# Tuning a nanobody against UPF0235 protein GX298_08445

An arginine sits on a strand in the middle of this binding site, offering a positive charge to pair with and a long stem to pack against. It belongs to the target, UPF0235 protein GX298_08445 from Planctomycetota, and our binder is a nanobody. All structures and effects described here come from prediction rather than measurement.

Target: MSKRADKTADTSEVSPVPFARFTVKVVPGSSRTQCCGVHDGMMRIRLAAPPEKGKANKALIAYLAGLLSVKKNAVRILSGQAAPIKQIVVEGLDDATVTACLDRATS

Starting nanobody: QVQLQESGGGLVQAGGSLRLSCAASGSISSTDIMGWYRQAPGKQRELVAAISSDGSALYANSVKGRFTISRDNAANTVYLQMNSLKPEDTAVYYCNVDRFLDYASNVQYWGQGTQVTVSS

A model of the two together, with the target as the first chain:
Amino acid sequence: MSKRADKTADTSEVSPVPFARFTVKVVPGSSRTQCCGVHDGMMRIRLAAPPEKGKANKALIAYLAGLLSVKKNAVRILSGQAAPIKQIVVEGLDDATVTACLDRATS
Amino acid sequence: QVQLQESGGGLVQAGGSLRLSCAASGSISSTDIMGWYRQAPGKQRELVAAISSDGSALYANSVKGRFTISRDNAANTVYLQMNSLKPEDTAVYYCNVDRFLDYASNVQYWGQGTQVTVSS
Repeated sequence: MSKRADKTADTSEVSPVPFARFTVKVVPGSSRTQCCGVHDGMMRIRLAAPPEKGKANKALIAYLAGLLSVKKNAVRILSGQAAPIKQIVVEGLDDATVTACLDRATS
Repeated sequence: QVQLQESGGGLVQAGGSLRLSCAASGSISSTDIMGWYRQAPGKQRELVAAISSDGSALYANSVKGRFTISRDNAANTVYLQMNSLKPEDTAVYYCNVDRFLDYASNVQYWGQGTQVTVSS
């Protein structure tokens, strides 16, 4: 009589909730938002948004959330709120997944 | 290369407060992110709060408005002020340094953890 496979569930004593961190450089002014490739260790993102503070950051968060298929509240700007160079944190994805998605989106 | 020592954990009644501290030995770069994670028994370790060297912070939704992270760059020390504590905040709290190397390439350093227990 074969035995039923018992629980192999690792109830996850050790696994952290993944998050990814990466640096972007926002380049102003275009008709559409797009990833433009890595330069100097940063993904360049051309951002189609009004120059007003807050609106550009909202647009960036929305763009990245859509691209990475996560909710907007999973994407945060950790530093550089008022600067073109920004550190981004994404909850729920690891670095490799984010890198793959951003590389595929580069045009 | 970076060693982290947490302190300030303990037992507290629901509604109470605790302040966690974590001192880092070794060099901390201006691009390093310091933070706090927590892990309850049988659950995954989760981010509680993180703070950059310029003081910009982010928080897990479950702790917003109750917890405050702060950082003393001269002392390489990160703090977590925990107010209005609830039994579900019971966990081991881990200090973390996330060192930026390059586009999506980071090294993480972890403390040994400090127990926080919130009794009802």

Numbering runs sequentially along each chain, not by an antibody scheme. The arginine is target R21, which initially forms a salt bridge with binder D98. Binder Y103, in CDR3, rests among target F22, V38, M43 and L102, while CDR2 lies along target R76 and L78. Each variant is compared with the current lead, beginning with this design.

## F100→L + Y103→F + N106→R

These CDR3 mutations make the modelled interaction much stronger, and the variant becomes the lead. In a shifted pose, binder R106 forms a salt bridge with target D95 and hydrogen-bonds to the target's F19 backbone, where asparagine hardly made contact. Binder F103 keeps the hydrophobic patch, while L100 only grazes the target. The new charge pair plausibly helps, though the mutations share the credit.

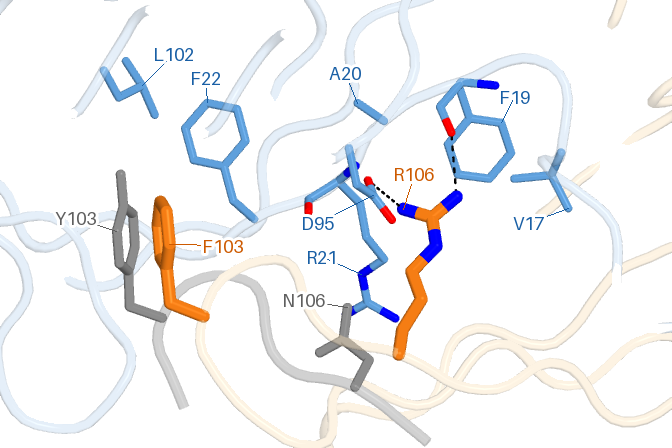
Y103→F and N106→R near target F19, F22 and D95, with old side chains gray, new ones orange and target residues blue. Throughout, dashed lines are the polar contacts of just the one model drawn; the description keeps to bonds found in a majority of the models.

## D102→Y + F103→Y + R106→N

This variant is predicted to bind far worse. Binder Y102 gains packing on target V38, and Y103 finds hydrogen bonds but leaves target F22. Those additions apparently cannot cover the losses, which include the salt bridge to target D95.

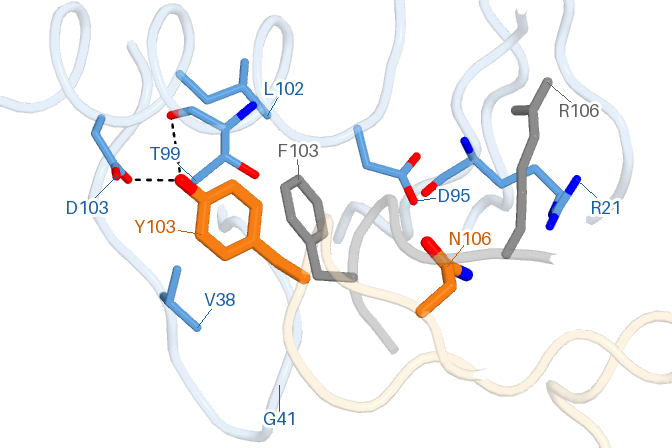
F103→Y and R106→N with target R21, V38, D95 and L102.

## L58→M + A104→N + R106→L

The combination comes out far behind in the prediction. Leucine cannot reproduce binder R106's charge pairing, but the complex has no reliable predicted arrangement, so contacts cannot explain the result.

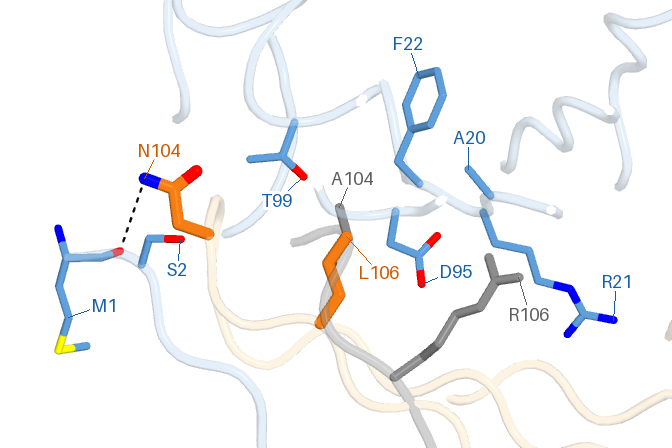
R106→L and A104→N with target R21, D95 and T99.

## I33→L + F103→Y + R106→N

Here the modelled interaction gets weaker. In CDR1, L33 covers target R21 and L78 just as isoleucine did. The CDR3 reversions look likelier culprits, since Y103 loses target F22 and M42, and N106 gives up the salt bridge.

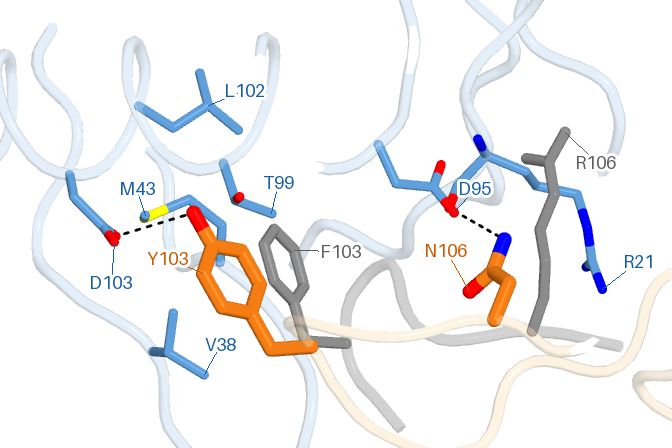
F103→Y and R106→N beside target V38, M43 and D95.

## L100→W

Tryptophan here is predicted to destabilize the complex. Where leucine made little contact, it hydrogen-bonds to target T23 and packs against target G41 and M42. The pose shifts too, so accommodating the large ring may cost more than these contacts return.

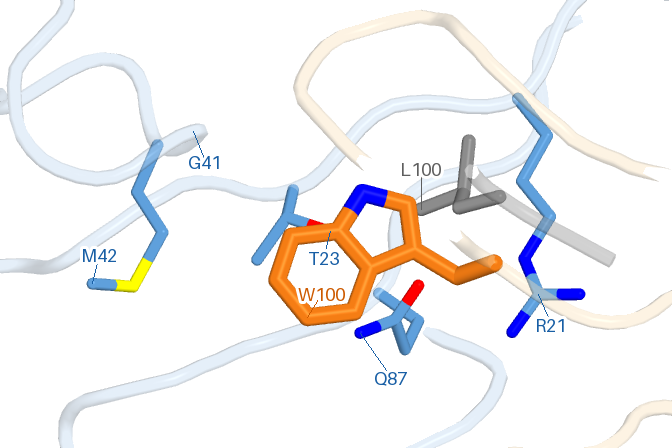
L100→W with target T23, G41 and M42.

## S52→T + L100→Y + F103→V

This trio is predicted to bind worse. Binder Y100 gains packing around target R21, but T52 loses serine's hydrogen bond to the target's L78 backbone. Binder V103 also leaves the hydrophobic patch, probably being too short to fill it.

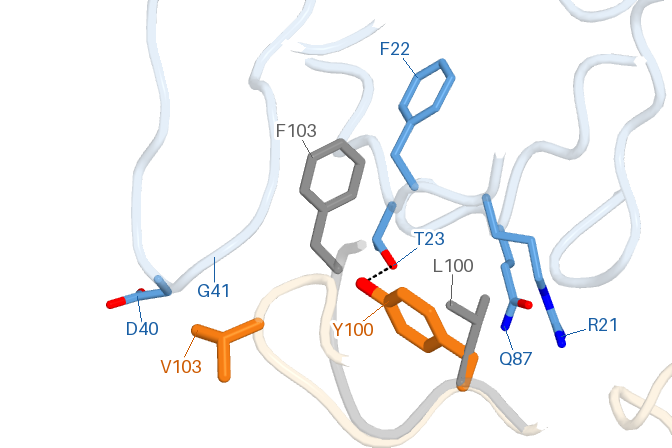
F103→V and L100→Y near target R21, F22 and G41, with the old binder laid onto the new pose.

## I33→L

On its own, I33→L makes the modelled interaction stronger and gives a new lead. Leucine retains target R21 and L78 and adds target F19, although binder R106 stops packing on that ring. Branching farther from the backbone seems to suit this surface.

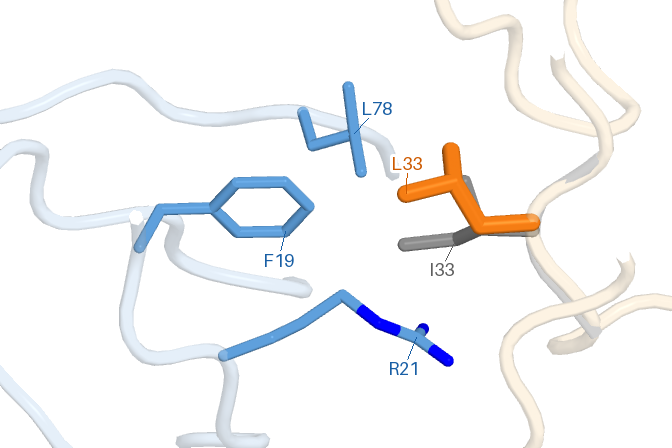
I33→L with target F19, R21 and L78.

## T31→S + D54→E + D102→G

Together these come out ahead in the prediction and are carried forward. Binder S31 keeps its backbone hydrogen bond to target R21 and adds one to target Q87. In CDR2, the longer E54 still packs on target S79 and now hydrogen-bonds to the target's G80 backbone. Binder position 102 remains peripheral, and no mutation's contribution is isolated.

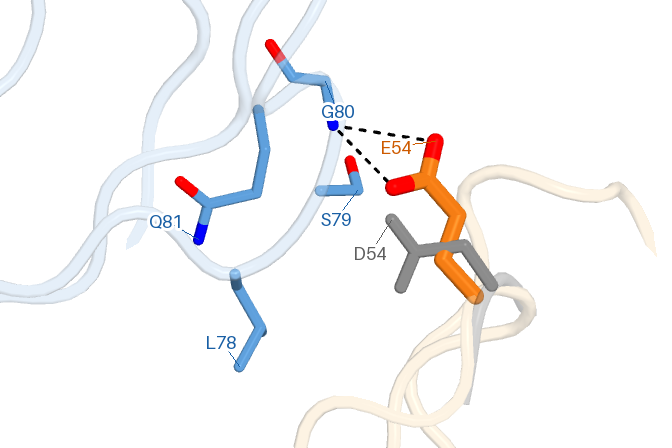
D54→E beside target S79, G80 and Q81.

## R106→K

Despite preserving the charge, R106→K is predicted to bind worse. Lysine keeps the salt bridge to target D95 but loses the hydrogen bond to target F19 and the packing on target R21. Arginine's broad, flat tip appears to matter beyond its charge.

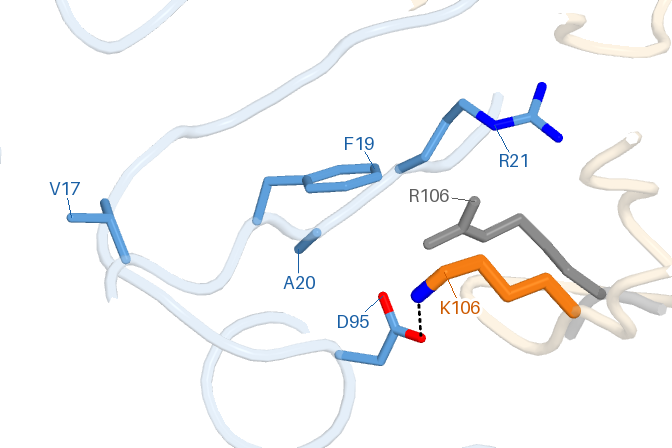
R106→K with target F19, R21 and D95.

## Q108→F

The modelled interaction is essentially unchanged, so the lead keeps glutamine. Both side chains rest on target V17, and this loop contact seems to gain nothing from an aromatic ring.

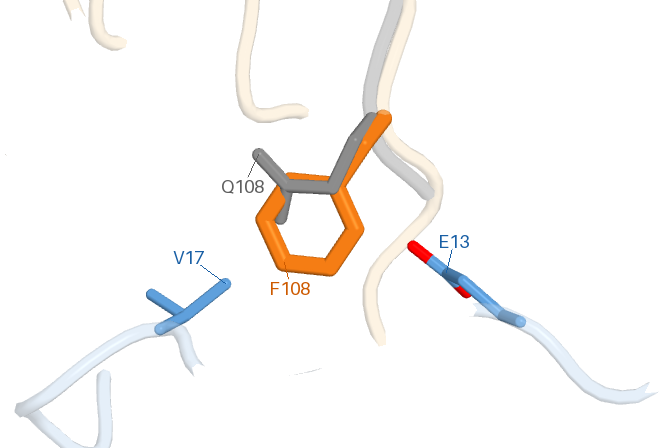
Q108→F near target E13 and V17.

## S31→A + D98→E + F103→L

This variant comes out about level in the prediction and is not adopted. Binder E98 preserves the salt bridge to target R21, though positions 31 and 98 lose their backbone hydrogen bonds to it. Binder L103 still reaches target F22 and L102. New hydrogen bonds from binder Y37 and L100 in the shifted pose may offset the losses.

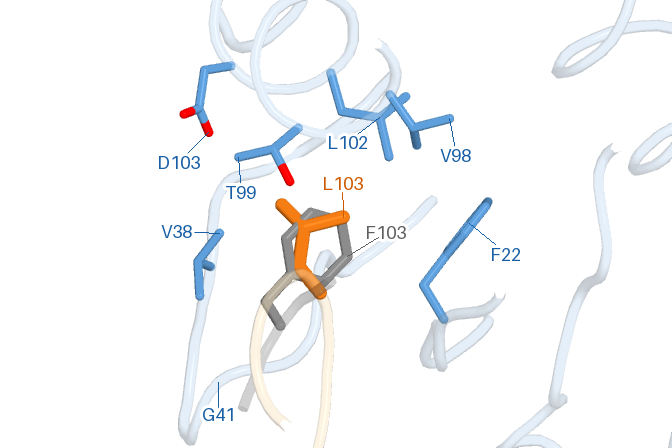
F103→L with target F22, T99 and L102.

## S52→T + A57→P + R106→N

The modelled interaction gets much weaker. Binder T52 drops the hydrogen bond to target L78, and P57, which has no backbone NH, loses alanine's bond to target R76. With N106 also abandoning the salt bridge, both CDR2 and CDR3 lose likely anchors.

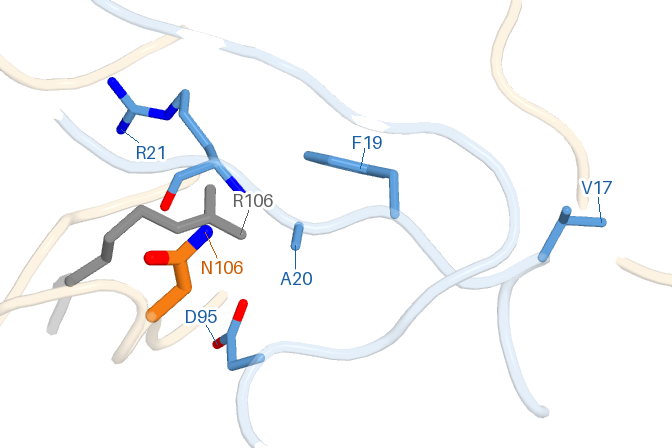
R106→N with target F19, R21 and D95.

## L58→F + D98→S + L100→I

These mutations are predicted to destabilize the complex severely. Binder F58 trades target R76 for V89, and I100 loses target F22. Binder S98 retains the backbone hydrogen bond to target R21 but cannot pair with its charge, plausibly a major cost.

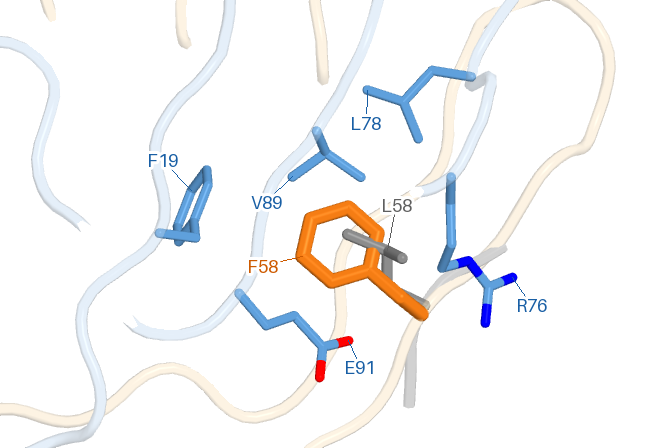
L58→F among target F19, R76, L78 and V89.

## D32→S + L33→I + F103→W

This variant falls far behind in the prediction. Binder position 32 had little contact to lose, while I33 gives up target F19. Binder W103 covers most of the hydrophobic patch, but the pose shifts and CDR2 loses packing on target L78 and S79. The bigger ring may be displacing the nanobody.

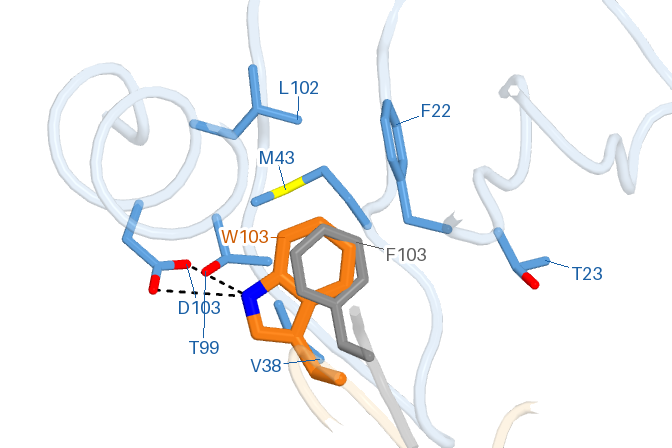
F103→W with target F22, V38, M43 and L102.

## S56→N + L100→R + Q108→H

Predicted binding gets worse. Binder N56 keeps serine's contacts with target L78, but H108 lets go of target V17. Binder R100 trades packing on target R21 and F22 for hydrogen bonds to target T23 and G41, the same area tryptophan reached without benefit.

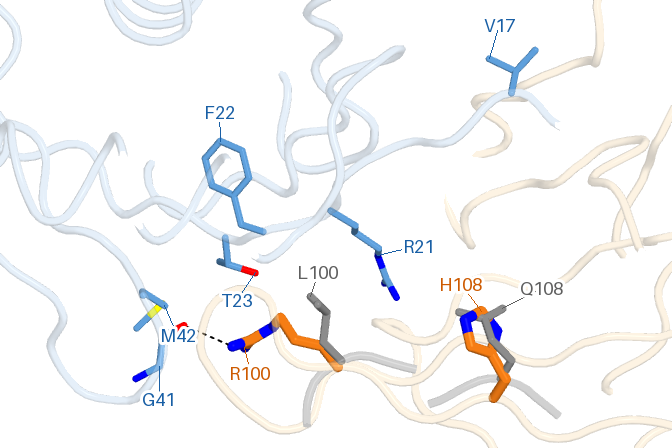
L100→R and Q108→H with target V17, R21, T23 and G41.

## E54→N + D98→W + R106→E

The modelled interaction weakens sharply. Binder W98 packs broadly but forfeits the salt bridge to target R21, and E106 places a negative charge beside target D95, likely turning attraction into repulsion. Binder N54 also loses the hydrogen bond to target G80.

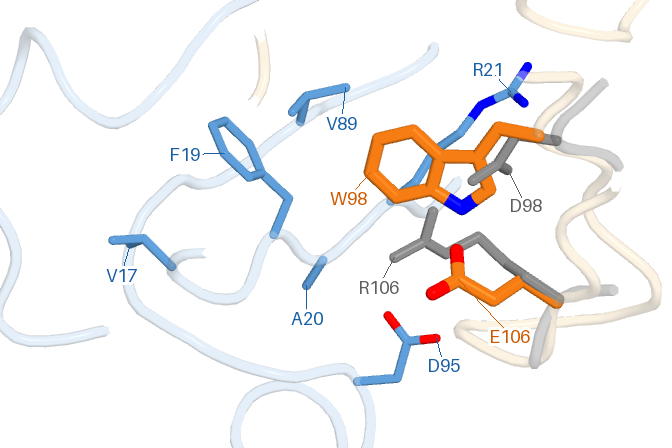
R106→E and D98→W with target F19, R21 and D95.

## L33→K

Lysine at this position is predicted to bind far worse. It still packs on target R21 and L78 but loses target F19, and packing elsewhere loosens. A positive charge is probably unwelcome on a greasy surface next to an arginine.

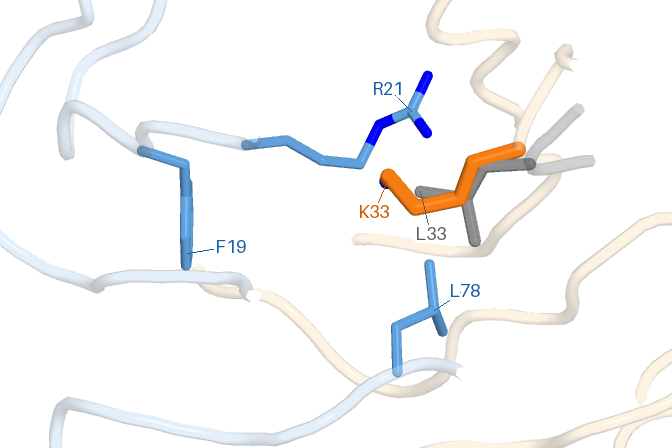
L33→K with target F19, R21 and L78.

## E54→L

This mutation is predicted to destabilize the complex greatly. Leucine makes no lasting contact where glutamate held target S79 and G80, and hydrogen bonds from binder S31 and S52 disappear too. Glutamate's polar tip may help seat the surrounding loops.

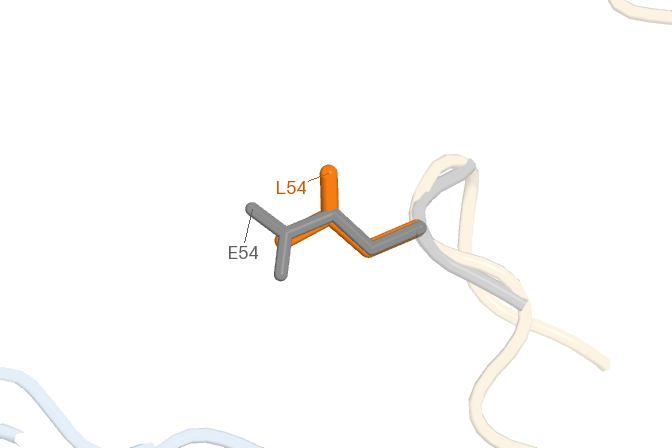
E54→L with the old binder laid onto the new pose and no target residue close enough to draw.

## What this target wants

The best design carries T31→S + I33→L + D54→E + F100→L + D102→G + Y103→F + N106→R. It is predicted to bind far better than the start, with a confidently modelled interface.

Final nanobody: QVQLQESGGGLVQAGGSLRLSCAASGSISSSDLMGWYRQAPGKQRELVAAISSEGSALYANSVKGRFTISRDNAANTVYLQMNSLKPEDTAVYYCNVDRLLGFASRVQYWGQGTQVTVSS

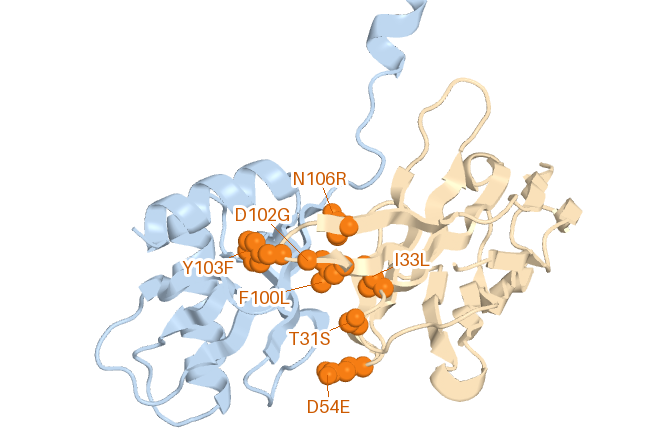
The final complex, with the target pale blue, the binder pale orange and side chains that differ from the start as orange spheres.

The predictions favor complementary charges in CDR3: an acid at binder position 98 for target R21, and arginine at 106 for target D95 and the F19 backbone. Even lysine falls short at 106.

They also favor moderately sized hydrophobic side chains: leucine at binder 33 against target F19 and L78, leucine at 100, and phenylalanine at 103 in the patch around target F22 and L102. Leucine at 103 holds level in one combination. In CDR2, the preferred binder residues are hydrogen bonders, with S52, E54 and A57 engaging the target from R76 to G80.

The predictions argue against lysine at binder 33, leucine at 54, tryptophan at 100 and losing either salt bridge. Valine or tryptophan at 103 and proline at 57 also look risky, though they appear only alongside other mutations.